Side-chain changes in an antibody Fv modelled against a Roseburia ACT domain-containing protein

A helix-borne cysteine, set among three glutamates, was the most distinctive residue of the site. The target was an ACT domain-containing protein from an unclassified Roseburia, of which the sequence below may represent one domain. All structures and binding outcomes were computed, and none was measured.

Target: MAKTNHVICIAVPNQPAGLDKALAVIEENNISIEYMYSLNYIIGNKALMVLRLKSDEMERAKIAELLCENEIVMVTQSDINKL

Starting Fv: VH: QVQLQESGPGLVKPSETLSLTCTVSGGDNYLFLYSFGWIRQPPGKGLEWIGSIAQGRFPYYNPSLKSRVTISVDTSKNQFSLKMNSMTAADTAVYYCARKGENPDGSYSSWRAYYFEYWGQGTLVTVSS VL: QSALTQPPSVSGAPGQRVAISCTGSSANIGAGNYVHWYQQLPRTAPKLLIYGGNKRASGVPDRFSGSQSGTSASLVITGLQPEDEADYFCQSWDRRNRYLVFGTGTKVTVL

A model of the two together, with the target as the first chain:
């Protein structure tokens, strides 16, 4: 079974539980997290995090929809370039 | 603090398309961080949700209006828009744009805690022949 | 599409307590969805009053309180003031039909 890897940037609430809840959504949907790190960068009171994800069959567009449905902001390269 | 302001024509002919724009100012102006909605209120009546757009990318529409509504975002102008086709007299209302507030405890609950924290002043749209 | 049911009007003298009911169904409030409340002063936009069932929005006096249980919610105003004369709307999510549902509205009159 082939796994698909994605490097994504998310913006999470800058609060104690903000990241934990985002990670729970990802893991509950059979998406493995290989590594993650903070950019130490805040926009609009949200912290930017980079995640490397593995999924059995989930495409990037489906991951983006999943994140949006759970109110996790996925920050695209276009969004970053406008900062 | 964030401010929202509706703009567009106040008069629309029957069968034509309404086009409204909401300009977002006074905040951080990163529209992709937020969800925005359109709500209308016929004169003397209650509020009806038209639809929302999340993160500048994912529109969600009231099923009763979905066939004739489009919501979109122009991040370069800090604006989002409503287009509503096939207007009738029943569509005469004050139209509000609004921004969703954060979930109460930072949770990632989807629609369970969906509320509008900031509202525009509203714009009256009259559909008249 | 149905609305959440509210009484058309309630009234009270200054200093009194009034309560506004918001009745839904198993499709919305009864599905575990929070109720939010908006105040609409005459000829103005709605303003967030209560969110998440019982949390006051910024700047809202503590004489306003919200609660919910089962398929219903309530907004209580204690120490009623003349400036509280407005329309009040509850709002939730209808999970079955997938739309944001508003209440029918309640006019509060200060006598």
């Amino acid at each position: 079974m082939a796994k698909t890897n994605h490097v994504i940037c998310i913006a999470v609430p800058n609060q104690p539980a903000g990241l934990d809840k985002a990670l729970a959504v990802i893991e509950e949907n059979n998406i493995s997290i290989e590594y993650m790190y903070s950019l130490n960068y805040i926009i609009g009171n949200k912290a930017l995090m980079v995640l490397r994800l593995k999924s059995d069959e989930m495409e990037r567009a489906k991951i983006a929809e999943l994140l949006c449905e759970n109110e996790i902001v996925m920050v695209t390269q276009s969004d970053i370039n406008k900062l | 603090q964030v401010q929202l302001q509706e703009s567009g024509p106040g008069l629309v002919k029957p069968s034509e398309t309404l086009s409204l724009t909401c300009t977002v100012s006074g905040g951080d102006n990163y529209l992709f961080l937020y969800s925005f909605g359109w709500i209308r209120q016929p004169p003397g009546k209650g509020l009806e949700w038209i639809g929302s757009i999340a993160q500048g990318r994912f529109p969600y529409y009231n099923p009763s209006l979905k066939s004739r509504v489009t919501i979109s975002v122009d991040t370069s102008k800090n604006q989002f828009s409503l287009k509503m086709n096939s207007m009738t007299a029943a569509d005469t209302a004050v139209y509000y744009c609004a921004r969703k507030g954060e979930n109460p405890d930072g949770s990632y609950s989807s629609w369970r805690a969906y509320y509008f924290e900031y509202w525009g002043q509203g714009t009256l749209v009259t559909v008249s022949s | 599409q149905s609305a959440l049911t509210q009484p058309p009007s309630v009234s009270g003298a200054p200093g009194q307590r009034v309560a506004i009911s918001c009745t839904g169904s198993s499709a919305n409030i009864g599905a575990g969805n929070y109720v939010h409340w908006y105040q609409q002063l005459p000829r103005t936009a709605p303003k967030l009053l209560i969110y998440g069932g019982n949390k006051r929005a910024s700047g809202v006096p503590d004489r306003f309180s919200g609660s919910q249980s089962g398929t219903s919610a309530s907004l209580v105003i204690t120490g009623l003031q003349p400036e509280d004369e407005a329309d009040y709307f509850c709002q939730s999510w209808d999970r079955r039909n997938r739309y944001l549902v508003f209440g029918t509205g309640t006019k509060v009159t200060v006598l």

Numbering runs sequentially along each chain. Antibody residues are marked VH or VL, and unmarked residues belong to the target.

In the starting model, CDR-H2 met the helix carrying Cys68 and the loop that followed it. CDR-H1 lay over Ile43, Val73 and Val75, while CDR-H3 reached Glu71 and Lys21. A script chose the changes, and each trial was compared with the reference, the best design up to that point.

Trial 1. VH Q55W, Y60L and Y108H were made together. VH Gln55 had contacted Cys68 and Val73 and hydrogen-bonded to the Ile72 backbone, VH Tyr60 had grazed Cys68, and VH Tyr108 had rested against Lys21. Predicted affinity was lower. VH Trp55 lay against Cys68, Glu71 and Val73 without the hydrogen bond, VH Leu60 made no lasting contact, and VH His108 still met Lys21. Losing the backbone bond was a plausible cost, though no change was isolated.

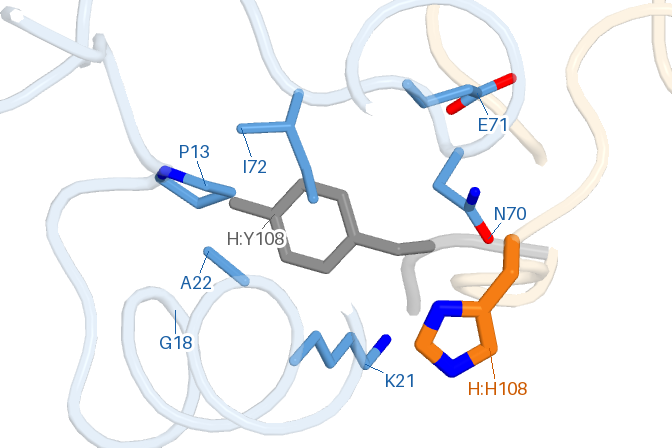
VH Y108H near Gly18, Lys21 and Glu71, with the old side chain in gray, the new one in orange and target residues in blue. The close-ups each come from a single predicted structure, whose polar contacts are dashed; some don't hold up in repeat predictions, and the text doesn't count them.

Trial 2. VH K100H replaced a CDR-H3 lysine that formed a salt bridge with Glu71. Predicted affinity was essentially unchanged, and the reference was retained. The histidine did not engage the target, while VH Asp28 gained contacts with Ile43 and the Gly44 backbone. The salt bridge may have contributed little, or its loss may have been offset.

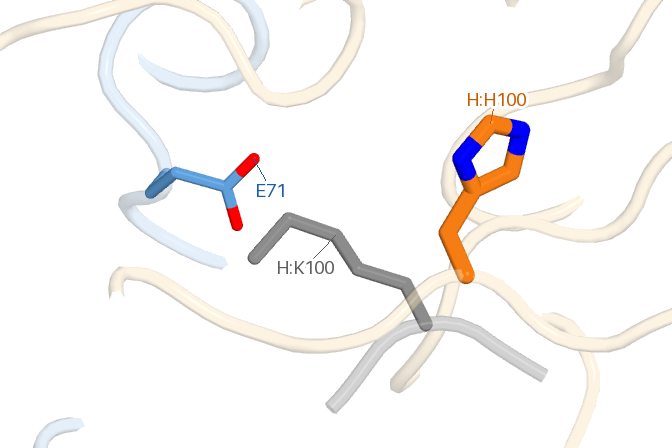
VH K100H beside Glu71.

Trial 3. VH F32T altered the CDR-H1 ring that lay across Ile43, Val75 and Asp79. The change was expected to reduce affinity. The threonine hydrogen-bonded to Asp79 but reached neither hydrophobic residue, and VH Tyr30 shifted from Leu83 to Asp79 and Lys82. A new polar bond apparently could not replace the lost nonpolar coverage.

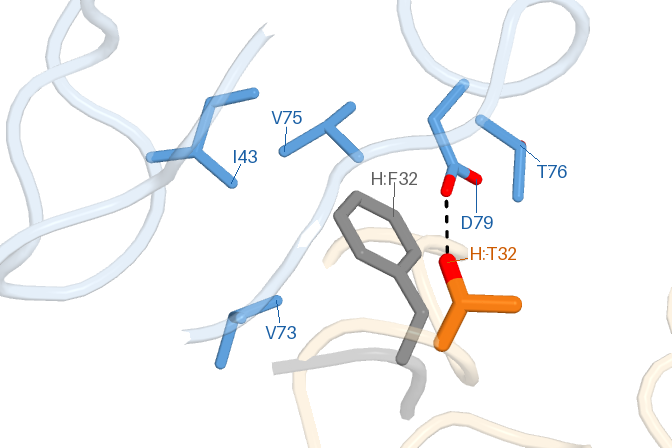
VH F32T among Ile43, Val75 and Asp79.

Trial 4. VH A54V and Y108Q changed an alanine that brushed Cys68 and the tyrosine against Lys21. The result was a predicted loss. VH Val54 sat more firmly against Cys68, but VH Gln108 left Lys21 and only skimmed Val25 and residues 69 to 71. Removing a ring from the lysine's aliphatic stem may have outweighed the added contact, although crowding by the valine was not excluded.

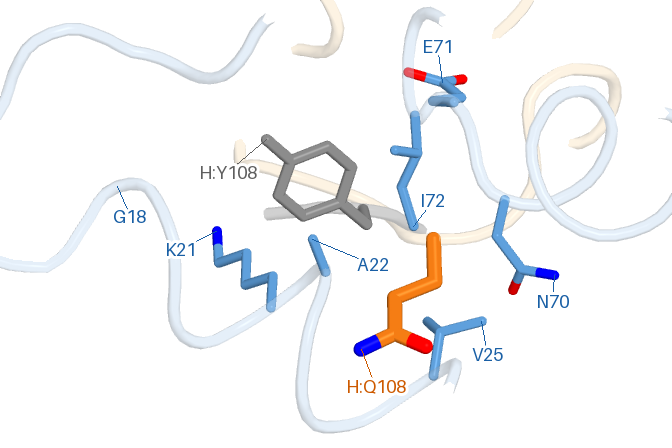
VH Y108Q near Lys21, Val25, Asn70 and Glu71.

Trial 5. VH Y30F was paired with VH F58V. The tyrosine had touched Ile43 and Leu83, and the phenylalanine had spanned Ala64, Glu65 and Cys68. The pair was predicted to weaken binding. VH Phe30 kept both partners and VH Arg57 gained a salt bridge to Asp79, but VH Val58 reached only Cys68. Reduced coverage of the helix was the likelier cause.

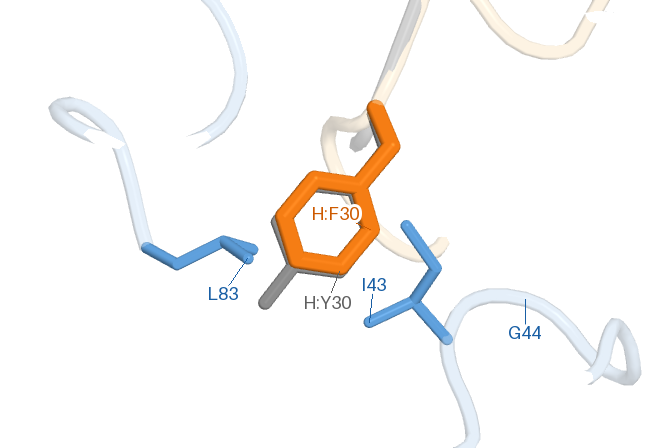
VH Y30F beside Ile43, Gly44 and Leu83.

Trial 6. VH F32E and Y108H replaced the ring over Ile43, Val75 and Asp79 and the ring against Lys21. Predicted affinity fell. VH Glu32 left the hydrophobic residues and placed its negative charge beside Asp79, while VH His108 merely grazed Glu71. Charge repulsion and lost packing probably both contributed.

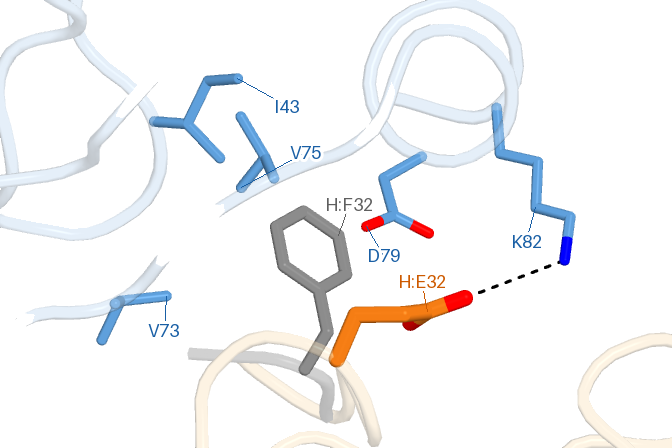
VH F32E near Ile43, Val75 and Asp79.

Trial 7. VH E102F and Y114W changed two CDR-H3 residues, neither in consistent contact with the target. They were expected to enhance affinity, and this design became the reference. VH Phe102 lightly touched Lys46, and VH Trp114 made no stable contact, leaving the result largely unexplained. Removing a negative charge near the acidic site or reshaping the loop may have helped.

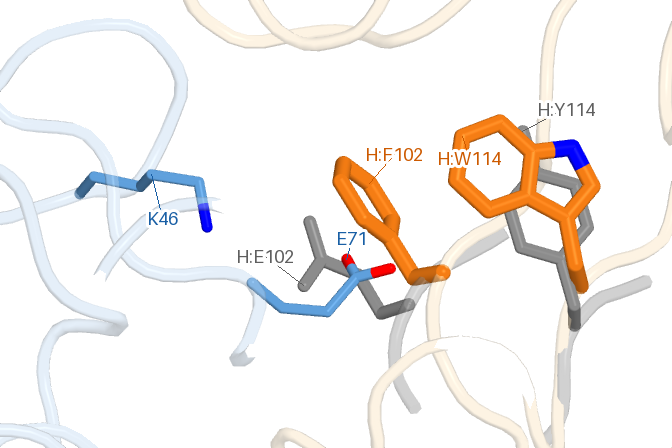
VH E102F and Y114W, with Lys46 and Glu71.

Trial 8. VH F32W enlarged the ring lying on Ile43, Val75 and Asp79. There was no appreciable predicted change, so the reference stood. The tryptophan kept all three contacts and added Val73. The patch seemed to accept a larger hydrophobic ring without rewarding the extra area.

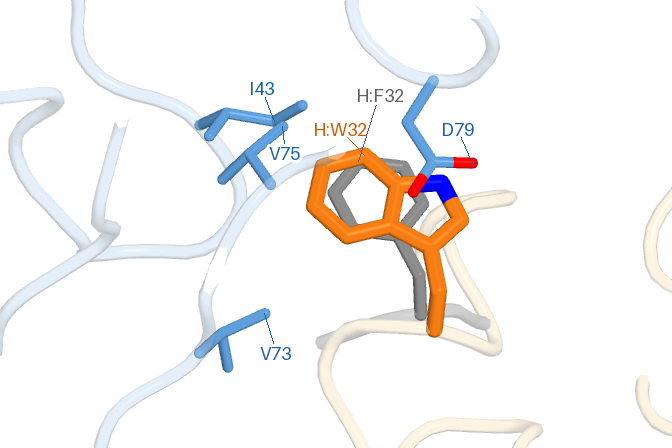
VH F32W over Ile43, Val73, Val75 and Asp79.

Trial 9. VH F32S was combined with VH N103W, replacing the same phenylalanine and an asparagine that lay against Glu71. Predicted affinity was much lower. The complex could not be modelled reliably, so new contacts were not assigned. A penalty for a small polar residue at VH position 32 would agree with trial 3, but the tryptophan could also have been responsible.

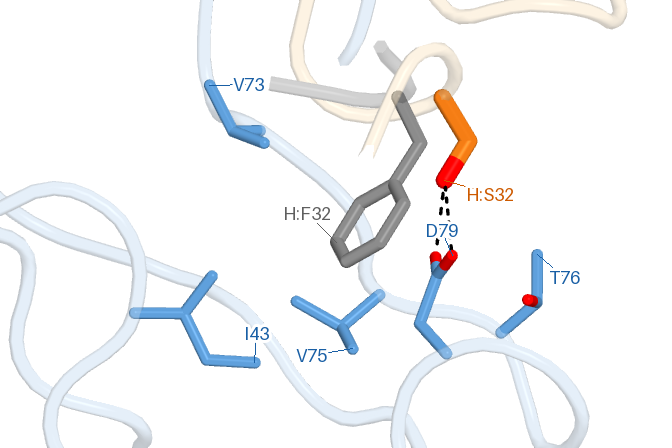
VH F32S near Ile43, Val75 and Asp79.

Trial 10. VL W93S replaced a CDR-L3 tryptophan that had no persistent target contact. This gave a predicted gain and was carried forward. The serine also stayed off the target, but VL Arg98 formed a salt bridge with Glu69. The effect was presumably indirect, with the smaller side chain perhaps letting the neighbouring loops settle closer to the helix.

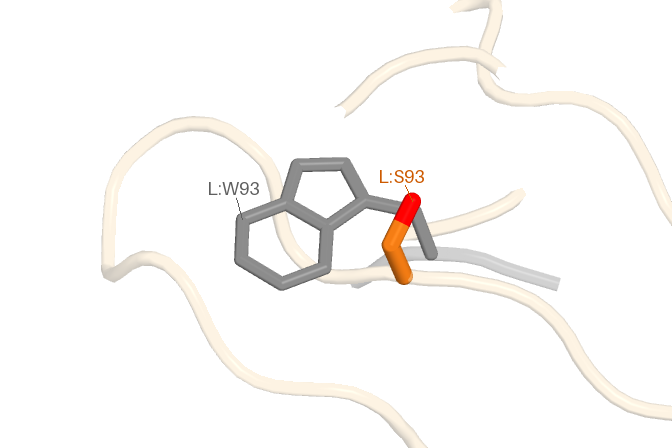
VL W93S, with no target residue near enough to be drawn.

Trial 11. VH F32Y, Y60N and S110D were introduced together. In the reference, VH Phe32 touched Ile43 and Asp79, VH Tyr60 hydrogen-bonded to Glu65, and VH Ser110 lay against Glu69, sharing a main-chain hydrogen bond with it. The combination was predicted to weaken binding greatly. No dependable binding arrangement emerged. An aspartate beside Glu69 might be repelled, and asparagine might fall short of Glu65, but the three changes could not be separated.

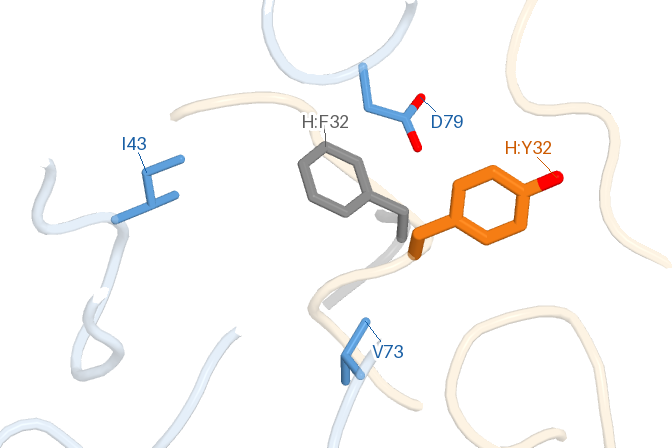
VH F32Y near Ile43, Val73 and Asp79.

Trial 12. The changes were VH P104F, VH S109Y and VL R95Y. Only the serine had approached the target, brushing Lys21, Glu69 and Asn70. Predicted affinity was higher, and all three entered the reference. VH Phe104 lay against Pro13 and Gly18, and VH Tyr109 against Glu69. VL Tyr95 made no stable contact, and VH Phe102 left Lys46. Proline and glycine offer good surfaces for a flat ring, so added CDR-H3 packing was a reasonable explanation for the joint result.

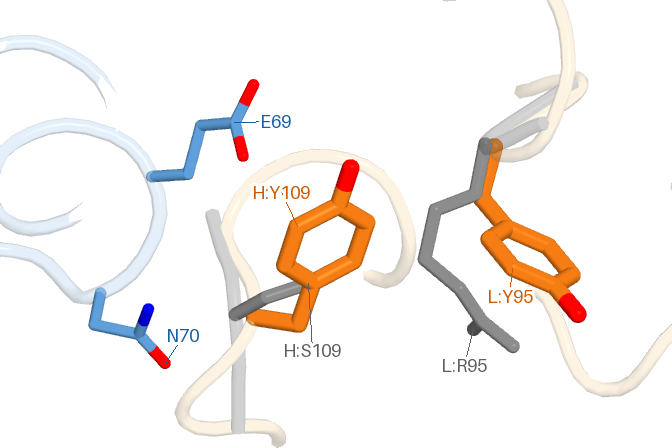
VH S109Y and VL R95Y, with Glu69 and Asn70.

Trial 13. VH D28N, F58Y and F104H altered an aspartate grazing Gly44, the ring along Ala64, Glu65 and Cys68, and the ring on Pro13 and Gly18. A predicted loss followed. VH Asn28 still grazed Gly44, but VH Tyr58 retained only Cys68 and VH His104 just reached Gln15. Both of the more polar rings covered less surface, suggesting that phenylalanine suited at least one of these positions better.

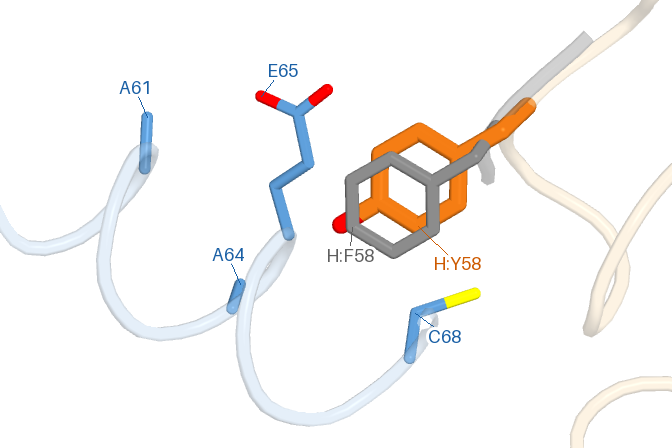
VH F58Y along Ala61, Ala64, Glu65 and Cys68.

Trial 14. VH Y60F and Y109F removed hydroxyls from the tyrosine bonded to Glu65 and the one resting against Glu69. This was expected to reduce affinity. VH Phe60 lost its hold on the target, VH Phe109 moved to Lys21 and Glu71, and VH Ser110 no longer lay against Glu69. New links from VL Tyr95 to Glu69 and VL Arg98 to Glu65 evidently did not compensate. One or both hydroxyls probably helped position the loops on the acidic helix.

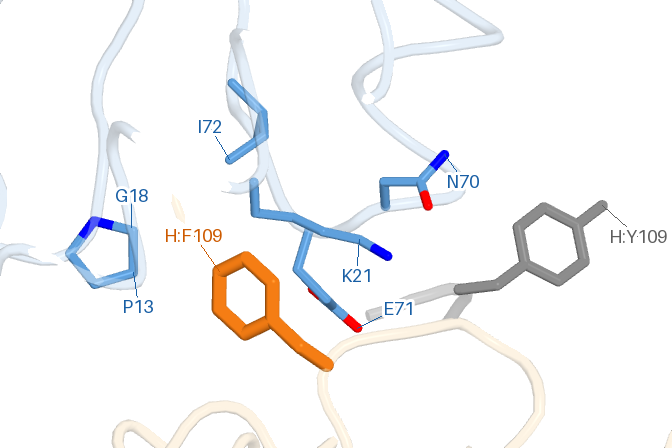
VH Y109F near Lys21, Asn70 and Glu71, with the old binder superposed on the new pose.

Trial 15. VH Q55N, VH W111R and VL L100W were tested together. The glutamine had contacted Cys68, Val73 and the Ile72 backbone, the tryptophan had skimmed Glu69, and the leucine had no regular partner. The predicted loss was large. VH Asn55 kept only Val73, VH Arg111 met Glu69 and Asn70, and VL Trp100 remained away from the target. Hydrogen bonds from VH Tyr60 to Glu65 and VH Ser110 to Glu69 also disappeared. Asparagine may have been too short to reach Ile72, though the other changes could have driven the wider disruption.

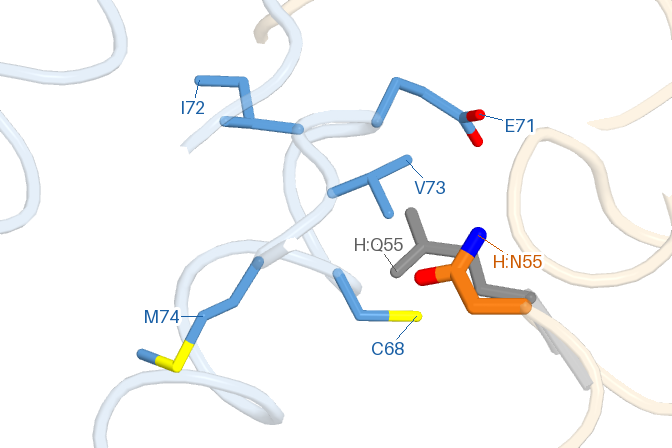
VH Q55N near Cys68, Ile72 and Val73.

Trial 16. VH L33R and Y109H replaced the leucine against Ile43 and the tyrosine against Glu69. Predicted affinity dropped sharply. VH His109 preserved its contact, whereas VH Arg33 only brushed Ile43 and Val73. VH Tyr30 also lost Ile43, and VH Gln55 lost Val73. Placing a charge on this hydrophobic patch was the more likely cause.

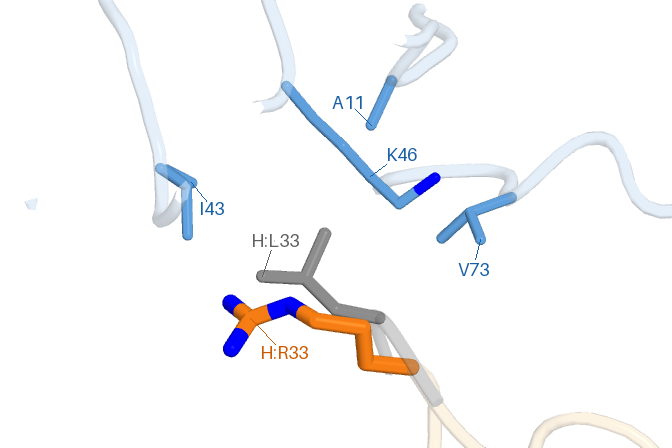
VH L33R among Ala11, Ile43, Lys46 and Val73.

Trial 17. VH F58V and Y108F changed the ring spanning Ala64, Glu65 and Cys68 and the tyrosine against Lys21. They were predicted to weaken binding substantially. VH Phe108 still met Lys21, but VH Val58 lost contact altogether, and VH Tyr60 and Tyr109 let go of Glu65 and Glu69. As in trial 5, valine seemed too small to cover the helix, although neither trial tested it alone.

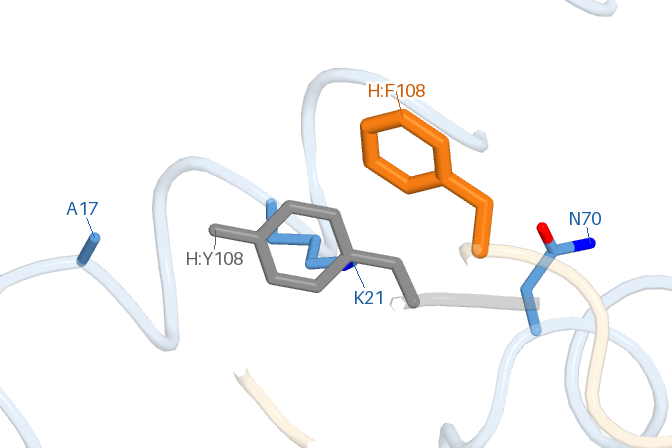
VH Y108F near Ala17, Lys21 and Asn70.

The best design was that of trial 12, carrying VH E102F, P104F, S109Y and Y114W with VL W93S and R95Y. Its predicted affinity was much higher than that of the starting Fv, and its interface was modelled with moderate confidence.

Final Fv: VH: QVQLQESGPGLVKPSETLSLTCTVSGGDNYLFLYSFGWIRQPPGKGLEWIGSIAQGRFPYYNPSLKSRVTISVDTSKNQFSLKMNSMTAADTAVYYCARKGFNFDGSYYSWRAWYFEYWGQGTLVTVSS VL: QSALTQPPSVSGAPGQRVAISCTGSSANIGAGNYVHWYQQLPRTAPKLLIYGGNKRASGVPDRFSGSQSGTSASLVITGLQPEDEADYFCQSSDYRNRYLVFGTGTKVTVL

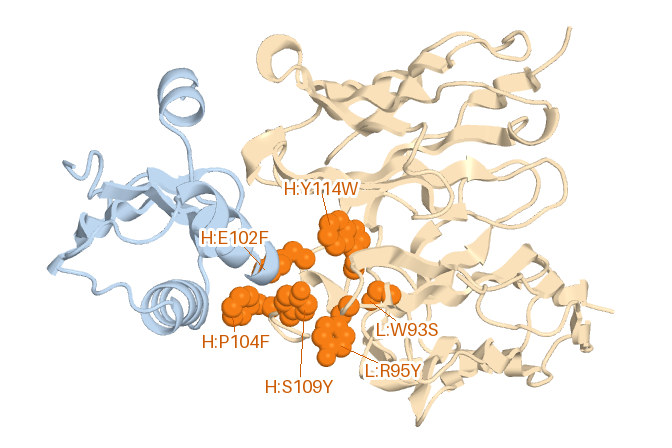
The whole final complex, with the target in pale blue, the binder in pale orange and side chains differing from the start as orange spheres.

The predictions favored hydrophobic coverage of the region around Ile43, with Phe or Trp at VH position 32 and Leu at VH position 33. Along the Cys68 helix, they favored VH Phe58 for packing, VH Gln55 for reaching the Ile72 backbone and VH Tyr60 for bonding to Glu65. In CDR-H3, the preferred design set VH Phe102 and Phe104 against Pro13, VH Tyr108 against Lys21, and VH Tyr109 and Ser110 against Glu69. A small residue at VL position 93 was also preferred, and it accompanied a salt bridge from VL Arg98 to Glu69. Most of these preferences were inferred from combined changes, since only VH positions 32 and 100 and VL position 93 were varied alone.

Overall, the predictions favored rings on the nonpolar patches and hydrogen-bond donors facing the glutamates and exposed backbone. They argued against small or charged side chains over Ile43, acidic ones beside Asp79 or Glu69, and shortening the residues that held the Cys68 helix.